# Side-chain replacements in a minibinder against a CRISPR type III-associated protein

Target sequence: MEFKVLIKNLTSLTIGGGSTIGAVDIPLNPMVLPPSTIKGVLRTAIHNYLPEGYTSCGKIEPSKIKEAHEKNGVCDVCKLFGYPDYKDSGCFTVTVRIPEIVRGRITRVEINDRTQRSEEGHLFTQEVIAPNTEFEVTIYFRDSCGDRMLKLLLYSLLALRFWRMGRNAMVDVKLKEDICQKVKCDEEMKSIVFSLSDYIWGE

Starting binder sequence: SRLEETLMKIYRRIAKKLGIPVTDEGYTYENKLEIVENMSDIDLHRLVILGKMGSLSPEQVEIVKKAREVLERRRQ

The predicted pose of the binder on its target:
């Protein structure tokens, strides 16, 4: 099945991965918001806000994931998201529609806390996406993964509201459509879908 | 934490609608119960789901329990 989600940055958003361009030290990623960034941040968010009854190995490095799974079996998070070093997309893929964006620049100070306290700050510039930019994300969920994995995916969307994206940006998330009209939902899933029917942070 | 920030934003929005004074120290437990009683169904569902996604203080457990009770009453 497929469904659409809206992600809105509430603060300035920087997704890096571009080369230095002119006087900008940290430019935006050429893709602006890559699909891989969305899956990665959802994986990290759900790991930090794991609902009861689900498992997570808690590892990011492929070799450590393999080791944990050999000892304890494949965790639910890795079933949903896939393994980072395999060509396994897990239970879903995403595409992103990039809206018209407003770019800005901010100047930041880098201070080395290990060796010095404050006085040798290094200034650098960071390109940002202006707050209140709304990204449409299409999620293509593999129905064979079942309702338990779909529910974990919906929990990860909720978790993102309490996590971060890129260089420490706050985001909000909502469903663009009622997926309980596309699939049979239990009471818990209906509650999650209703909670995701509108943004939590803004008017 | 962001969870506490989220709860405070929801409480503040409803408290303003109810005429409950906003303080820098937050809301009393009794005021929180009144706020929850007057939350929209969408906000009540958010509160219940938040209760499943993190460690809650004893007070937060009771607030989530109240939200479930309100939702149950509204369905009847």
């Amino acid at each position: 099945m497929e469904f659409k989600v809206l992600i809105k940055n509430l603060t300035s958003l920087t997704i890096g991965g571009g080369s230095t361009i002119g006087a900008v030290d940290i430019p935006l990623n050429p893709m602006v918001l890559p699909p891989s960034t969305i899956k990665g941040v959802l994986r990290t968010a759900i790991h930090n806000y794991l609902p009861e009854g689900y498992t997570s190995c808690g590892k990011i490095e492929p070799s450590k994931i393999k080791e944990a799974h050999e000892k304890n079996g494949v965790c639910d998070v890795c079933k949903l998201f896939g393994y980072p070093d395999y060509k396994d997309s897990g239970c879903f893929t995403v595409t992103v529609r990039i809206p018209e964006i407003v770019r800005g620049r901010i100047t930041r100070v880098e201070i080395n806390d290990r060796t010095q306290r404050s006085e040798e700050g290094h200034l650098f510039t960071q390109e940002v996406i202006a707050p209140n930019t709304e990204f449409e994300v299409t999620i293509y969920f593999r129905d064979s993964c079942g309702d338990r994995m779909l529910k974990l995916l919906l929990y990860s969307l909720l978790a993102l509201r309490f996590w971060r994206m890129g260089r420490n940006a706050m985001v909000d998330v909502k469903l663009k459509e009622d997926i309980c009209q596309k699939v049979k939902c239990d009471e818990e899933m209906k509650s999650i879908v209703f909670s995701l029917s509108d943004y939590i942070w803004g008017e | 934490s962001r969870l506490e920030e989220t709860l405070m934003k929801i409480y503040r929005r409803i408290a303003k609608k109810l005429g409950i004074p906003v303080t820098d120290e937050g809301y009393t437990y009794e005021n929180k119960l009144e706020i929850v009683e007057n939350m929209s169904d969408i906000d009540l569902h958010r509160l219940v789901i938040l209760g499943k996604m993190g460690s809650l203080s004893p007070e937060q457990v009771e607030i989530v329990k109240k939200a479930r009770e309100v939702l149950e009453r509204r369905r009847q």

The target is a CRISPR type III-associated protein domain-containing protein from Sulfolobaceae, and the binder is a helical miniprotein of 76 residues. The target site combines helical residues, including Y155, L158, R161, F162, E188, S191, I192 and F194, with loop residues such as Y49, E52, I200 and W201.

All structures and binding outcomes here are computed predictions, and none is an experimental measurement. Each design is compared with the parent sequence, the best one up to that point. The starting binder has no reliably predicted position on the target, so its contacts are unknown.

## I10A+R75E

This design shortens I10 in binder helix 1 and reverses the charge of R75 in helix 4. As a result of I10A+R75E, predicted affinity decreases. The variant cannot be placed reliably either, and the loss cannot be assigned to one replacement.

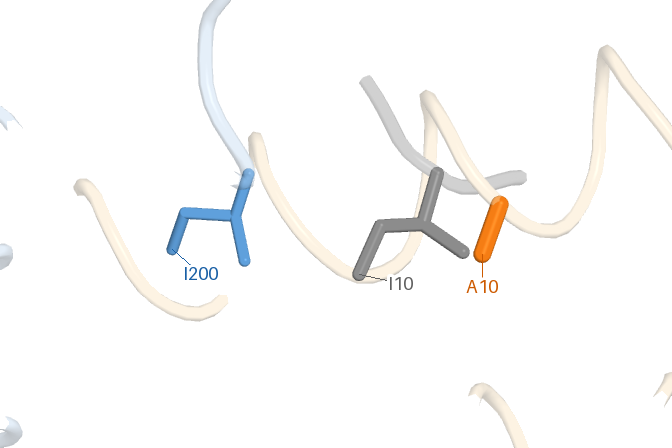
I10A near target I200, with the old side chain in gray, the new one in orange and target residues in blue. In every panel, a dashed line is a polar contact in that particular model; some don't hold up in repeat predictions, and the text doesn't count them.

## L50R

A long, positively charged side chain replaces the leucine at position 50 in binder helix 3. The L50R variant is predicted to bind the target worse. Its placement stays uncertain, so a preference for a nonpolar residue here is only a tentative inference.

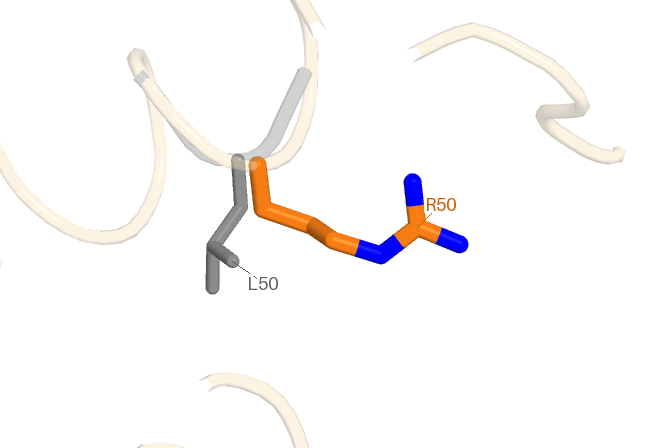
L50R, with the old binder laid onto the new pose and no target residue close enough to draw.

## I49E

I49E exchanges a hydrophobic residue in binder helix 3 for an acidic one. The binder carrying it underperforms the parent sequence in modelled binding. No dependable contacts emerge, although a carboxylate would be costly if this position were buried.

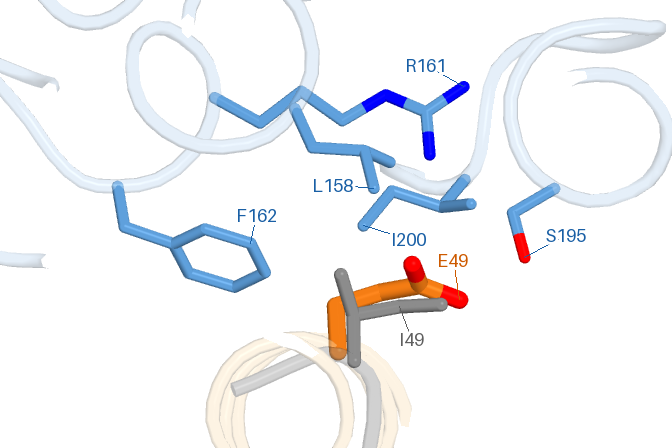
I49E with target L158, R161, F162, S195 and I200, the old binder laid onto the new pose.

## M53L

In a binder loop, flexible M53 becomes a shorter, branched leucine. M53L is expected to weaken binding. Both residues are hydrophobic, and without a settled pose the cause remains open.

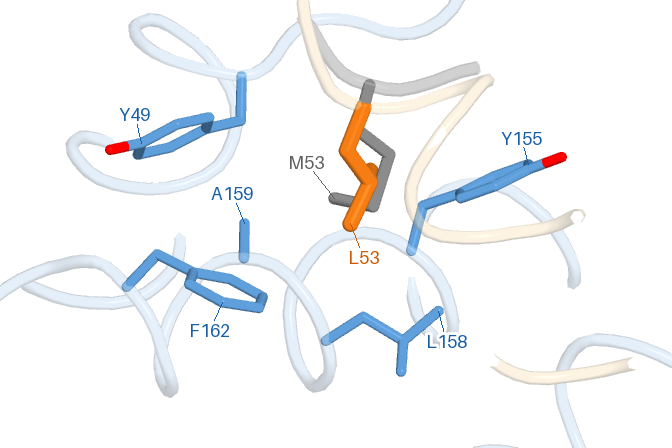
M53L among target Y49, Y155, L158, A159 and F162.

## K9R+R75Y

K9R keeps a positive charge in binder helix 1, while R75Y trades one for an aromatic ring in helix 4. Weaker binding to the target is computed for the pair. The complex is too uncertain to show which replacement matters.

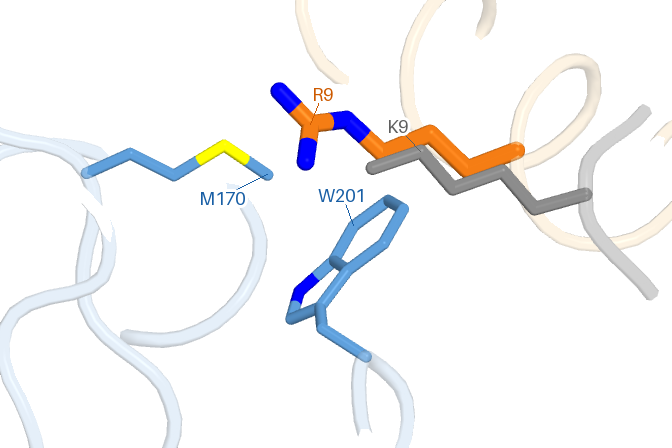
K9R beside target M170 and W201.

## I42A

I42A trims a side chain in binder helix 3 to a methyl group. As a result, predicted affinity falls. Lost hydrophobic surface is a possible cause, but no trustworthy contacts support that reading.

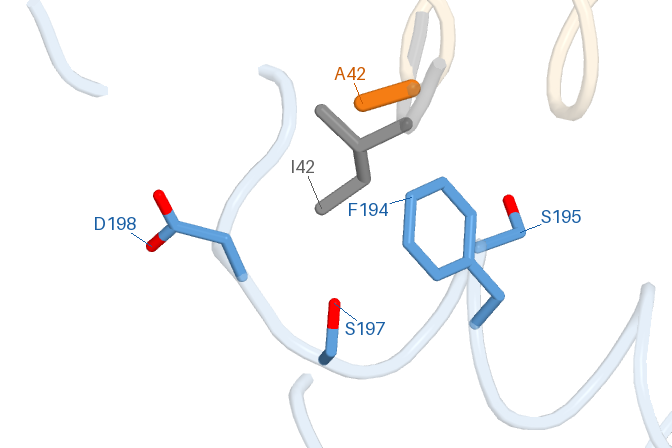
I42A near target F194, S195, S197 and D198.

## R2L

Leucine replaces a charged residue near the start of binder helix 1. The R2L variant is predicted to bind the target about as well as the parent sequence. Its position remains unresolved, and the starting sequence stays the parent.

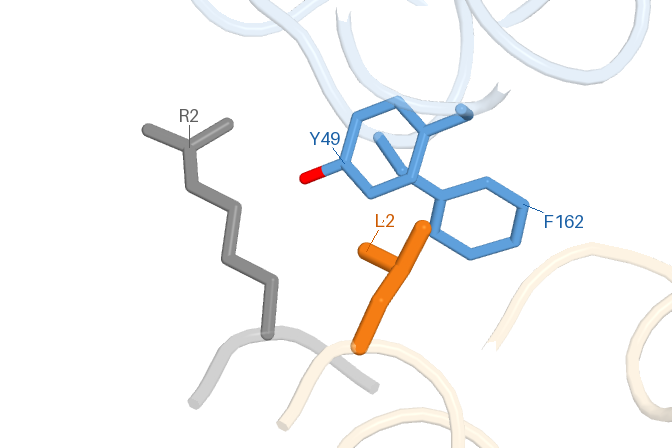
R2L with target Y49 and F162, the old binder laid onto the new pose.

## I49L

I49L preserves size and hydrophobicity in binder helix 3 but moves the side-chain branch one carbon away from the backbone. In the prediction, this binder far outperforms the parent sequence and takes its place.

A defined complex now appears, with binder L49 resting against target Y155, L158, S191 and I192. This largely nonpolar patch suits an aliphatic residue, consistent with the poor result for glutamate. Leucine may fit it better than isoleucine does, though the earlier contacts are unavailable for comparison.

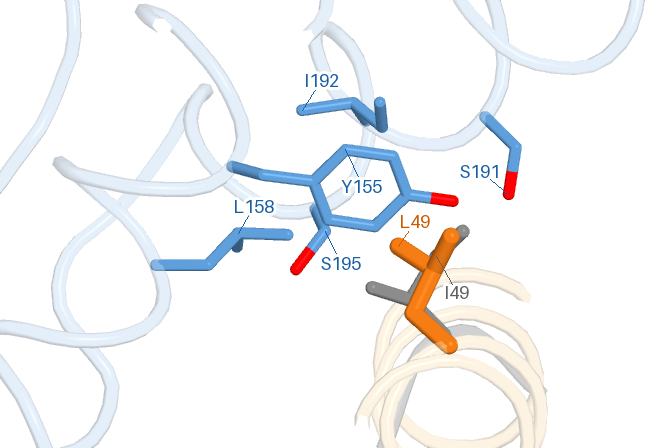
I49L among target Y155, L158, S191, I192 and S195.

## R13K+H45L

Binder R13, in helix 1, hydrogen-bonds to the backbone of target I200. Binder H45, in helix 3, hydrogen-bonds to target S191 and lies against S191 and F194. R13K+H45L is expected to weaken binding greatly.

The binder no longer has a reliable placement. Leucine cannot make the histidine's hydrogen bond, and lysine has less reach than arginine, so either replacement could be responsible.

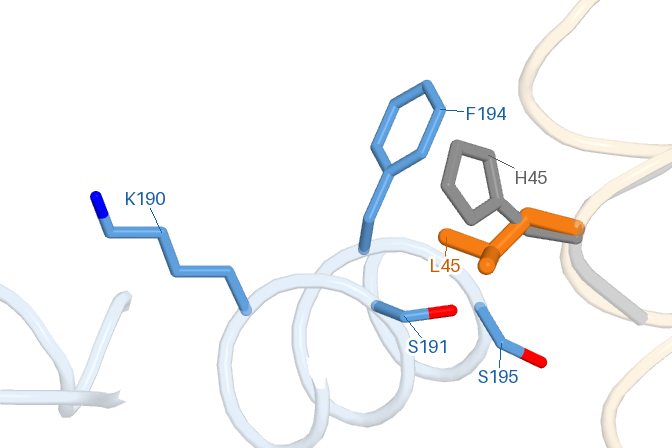
H45L with target K190, S191, F194 and S195, the variant laid onto the earlier design's pose.

## M53L on the I49L background

M53L is now applied to a parent in which binder M53 contacts target Y49, Y155, L158 and A159. Computed binding is again weaker.

Leucine keeps target Y49 and Y155 and adds F162, but loses L158 and A159. Binder K52 also loses its backbone hydrogen bond with target E52, while binder R46 gains one to the backbone of target Y199. Methionine's longer, unbranched chain probably reaches this hydrophobic surface with less disturbance to its neighbours.

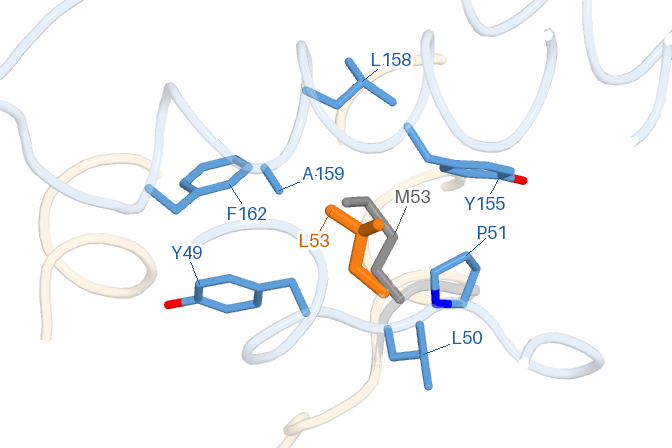
M53L with target Y49, P51, Y155, L158, A159 and F162.

## E5Q+K52L

Binder E5, in helix 1, only grazes target M170 and W201. Binder K52, in helix 3, forms a salt bridge with target E188 and a main-chain hydrogen bond with target E52. As a result of E5Q+K52L, predicted affinity drops sharply.

The binder sits differently, and its Q5 makes no persistent contact. Binder L52 retains the main-chain bond and touches target Y155 but cannot pair with E188. The missing salt bridge is a plausible cause, although E5Q may contribute.

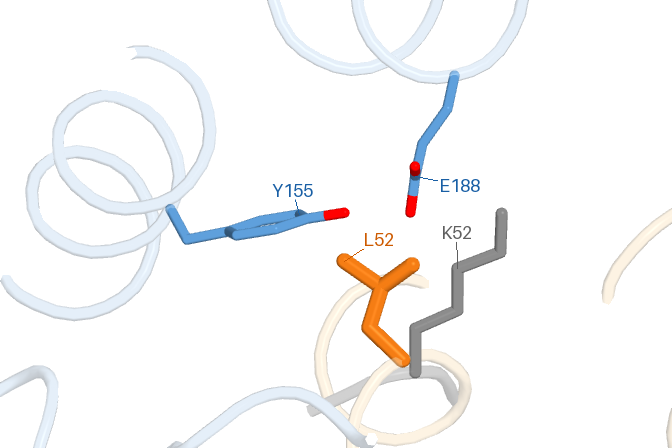
K52L beside target Y155 and E188.

## K9L+D41N

Both replacements remove a binder charge: K9 in helix 1 lies against target W201, and D41 in helix 3 against target F194. The K9L+D41N variant is predicted to bind the target far worse.

It has no dependable pose. Neither original residue forms a salt bridge with the target, so the contacts do not explain the size of the loss.

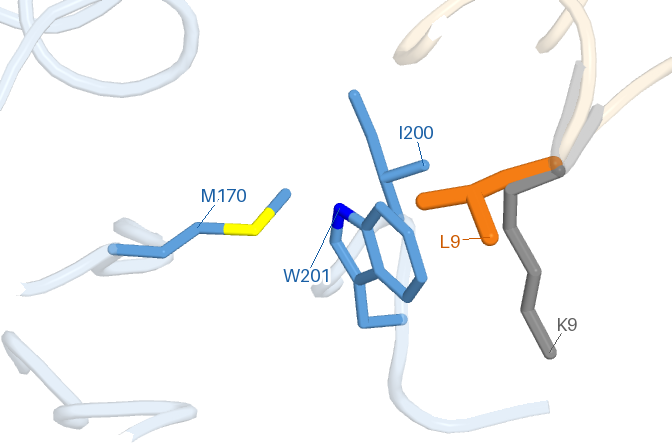
K9L with target M170, I200 and W201, the variant laid onto the earlier design's pose.

## R46H+K52L

Binder R46, in helix 3, hydrogen-bonds to the backbone of target S195 and D198 and contacts S195 and I200, but sits near the like charge of target R161. Binder K52 pairs with target E188. The binder carrying R46H+K52L falls far short of the parent sequence in modelled binding.

Binder H46 touches target F162 and I200 without those hydrogen bonds, and binder L52 keeps only its main-chain bond. Binder R2 shifts from target N168 and M170 to Y49, and binder I10 gains target W201. Both designs containing K52L fare badly, which points to the salt bridge without isolating it.

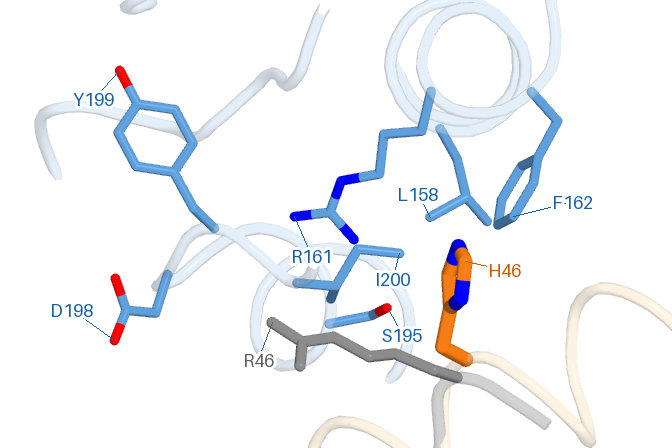
R46H with target R161, F162, S195, D198 and I200.

## R2L+L50F

Binder R2 contacts target F162 and M170 and hydrogen-bonds to N168 and the A169 backbone, while binder L50 rests on target F162. R2L+L50F is expected to weaken binding.

Binder L2 meets target F162, W163 and R164 without hydrogen bonds, and the larger F50 finds no new partner. The lost polar contacts may matter, but R2L alone is about neutral in the starting sequence, so added bulk at position 50 is also a candidate.

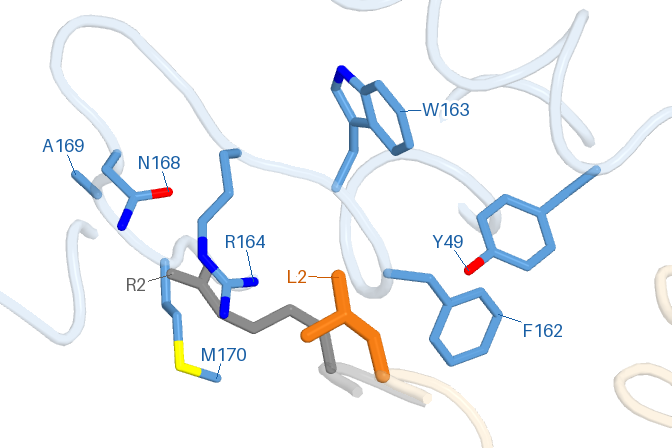
R2L with target F162, W163, R164, N168, A169 and M170.

## L3M+R46N

Binder L3, in helix 1, touches target Y49 and F162, and binder R46 bonds to the target backbone close to R161. Tighter binding is computed for L3M+R46N, and this design, which retains I49L, becomes the parent sequence.

Binder N46 gives up the backbone bonds, but hydrogen-bonds to target R161 and contacts F162. Binder M3 has no lasting target contact, and binder R2 moves from target F162 and N168 to N48 and Y49. Turning charge repulsion into a hydrogen bond is a likely benefit, and one that histidine at position 46 does not achieve. The share owed to L3M is unknown.

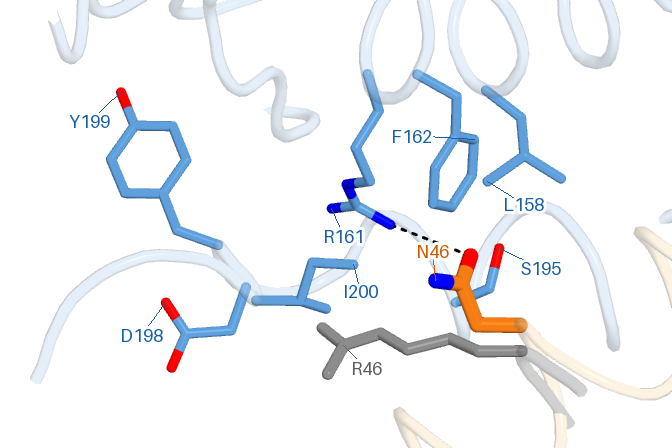
R46N with target L158, R161, F162, S195, D198 and I200.

## R13M

Binder R13 lies along target I200 and W201 and hydrogen-bonds to the I200 backbone. With R13M, predicted affinity holds, and the parent sequence is kept.

Methionine loses the hydrogen bond but touches both residues. This suggests that nonpolar contact from a long side chain is sufficient here.

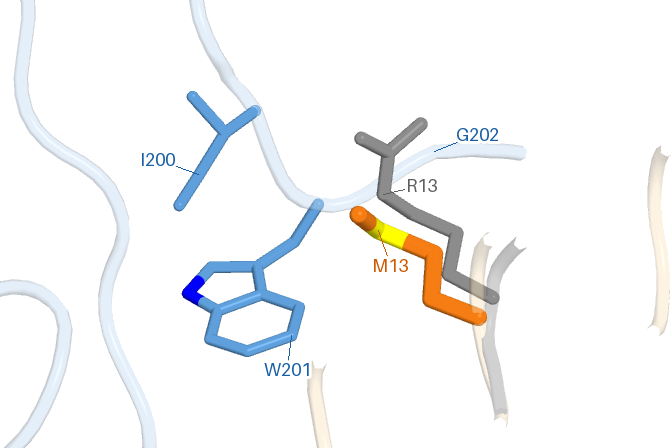
R13M beside target I200, W201 and G202.

## I10F+L49W

Aromatic rings replace binder I10, which touches target F162, and binder L49, which sits against target Y155, L158, S191 and I192. The I10F+L49W variant is predicted to bind the target much worse.

Binder F10 adds target I200 and W201, and binder W49 adds target E188 and hydrogen bonds to S191 and S195. Binder N46 also gains a bond to the S195 backbone. However, binder T6, R13 and I42 lose their packing against target Y49, I200 and S195, respectively. One or both rings may crowd the interface, gaining local contacts at the expense of overall fit.

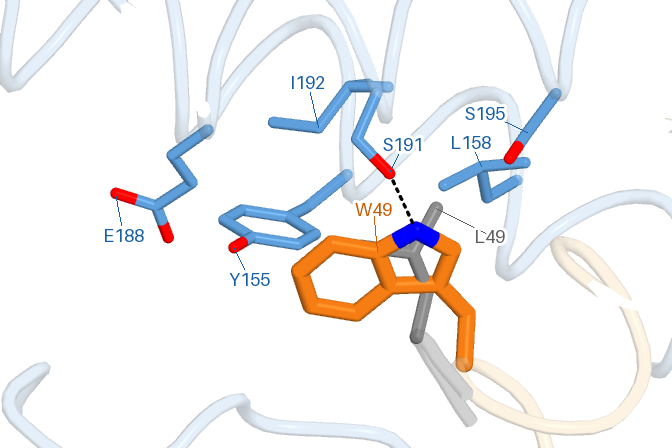
L49W among target Y155, L158, E188, S191, I192 and S195.

## L49V

L49V shortens the binder side chain facing target Y155, L158, S191 and I192. The binder carrying it roughly matches the parent sequence in predicted binding, and the replacement is not carried forward.

Valine reaches the same target residues. Because it branches next to the backbone just as isoleucine does, branching alone cannot explain the large gain from I49L, and the contacts leave that difference unresolved.

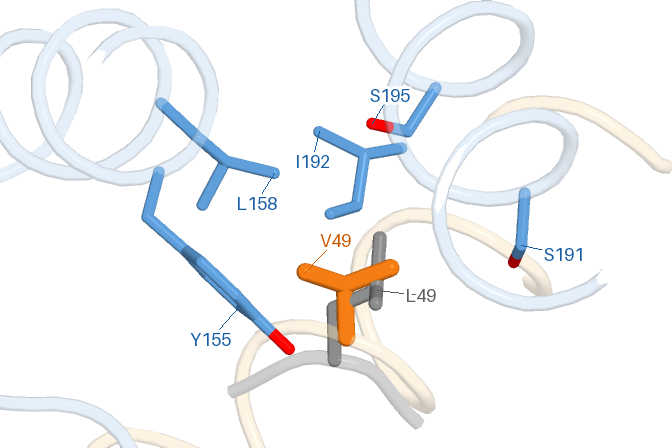
L49V among target Y155, L158, S191, I192 and S195.

## The resulting binder and the target's preferences

The best design is L3M+R46N+I49L. It is predicted to bind far better than the starting sequence, with a confidently modelled interface.

Final binder sequence: SRMEETLMKIYRRIAKKLGIPVTDEGYTYENKLEIVENMSDIDLHNLVLLGKMGSLSPEQVEIVKKAREVLERRRQ

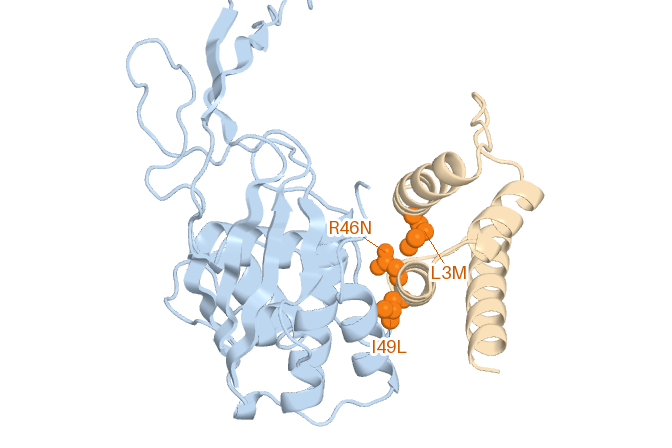
The whole final complex, with the target in pale blue, the binder in pale orange and side chains that differ from the start as orange spheres.

The predictions favor an interface carried by binder helices 1 and 3 and the loop residue at position 53. At its hydrophobic centre, they favor leucine or valine at binder position 49, against target Y155, L158 and I192, and methionine at position 53, reaching target L158 and A159. Binder I10 and L50 cover target F162, and binder I42 meets target F194. At position 13, a long side chain, either arginine or methionine, suits target I200 and W201.

Around this centre, the favored binder has neutral N46 facing target R161, positive K52 facing target E188, and H45 hydrogen-bonding to target S191. It also keeps K9 and D41 against target W201 and F194. These preferences come from paired replacements and are less certain.

The predictions disfavor isoleucine or glutamate at binder position 49 and leucine at 53, as well as arginine at 50 and alanine at 42 in the starting sequence. Paired replacements also argue against removing the charge at 52 or placing large aromatic rings at 10, 49 or 50.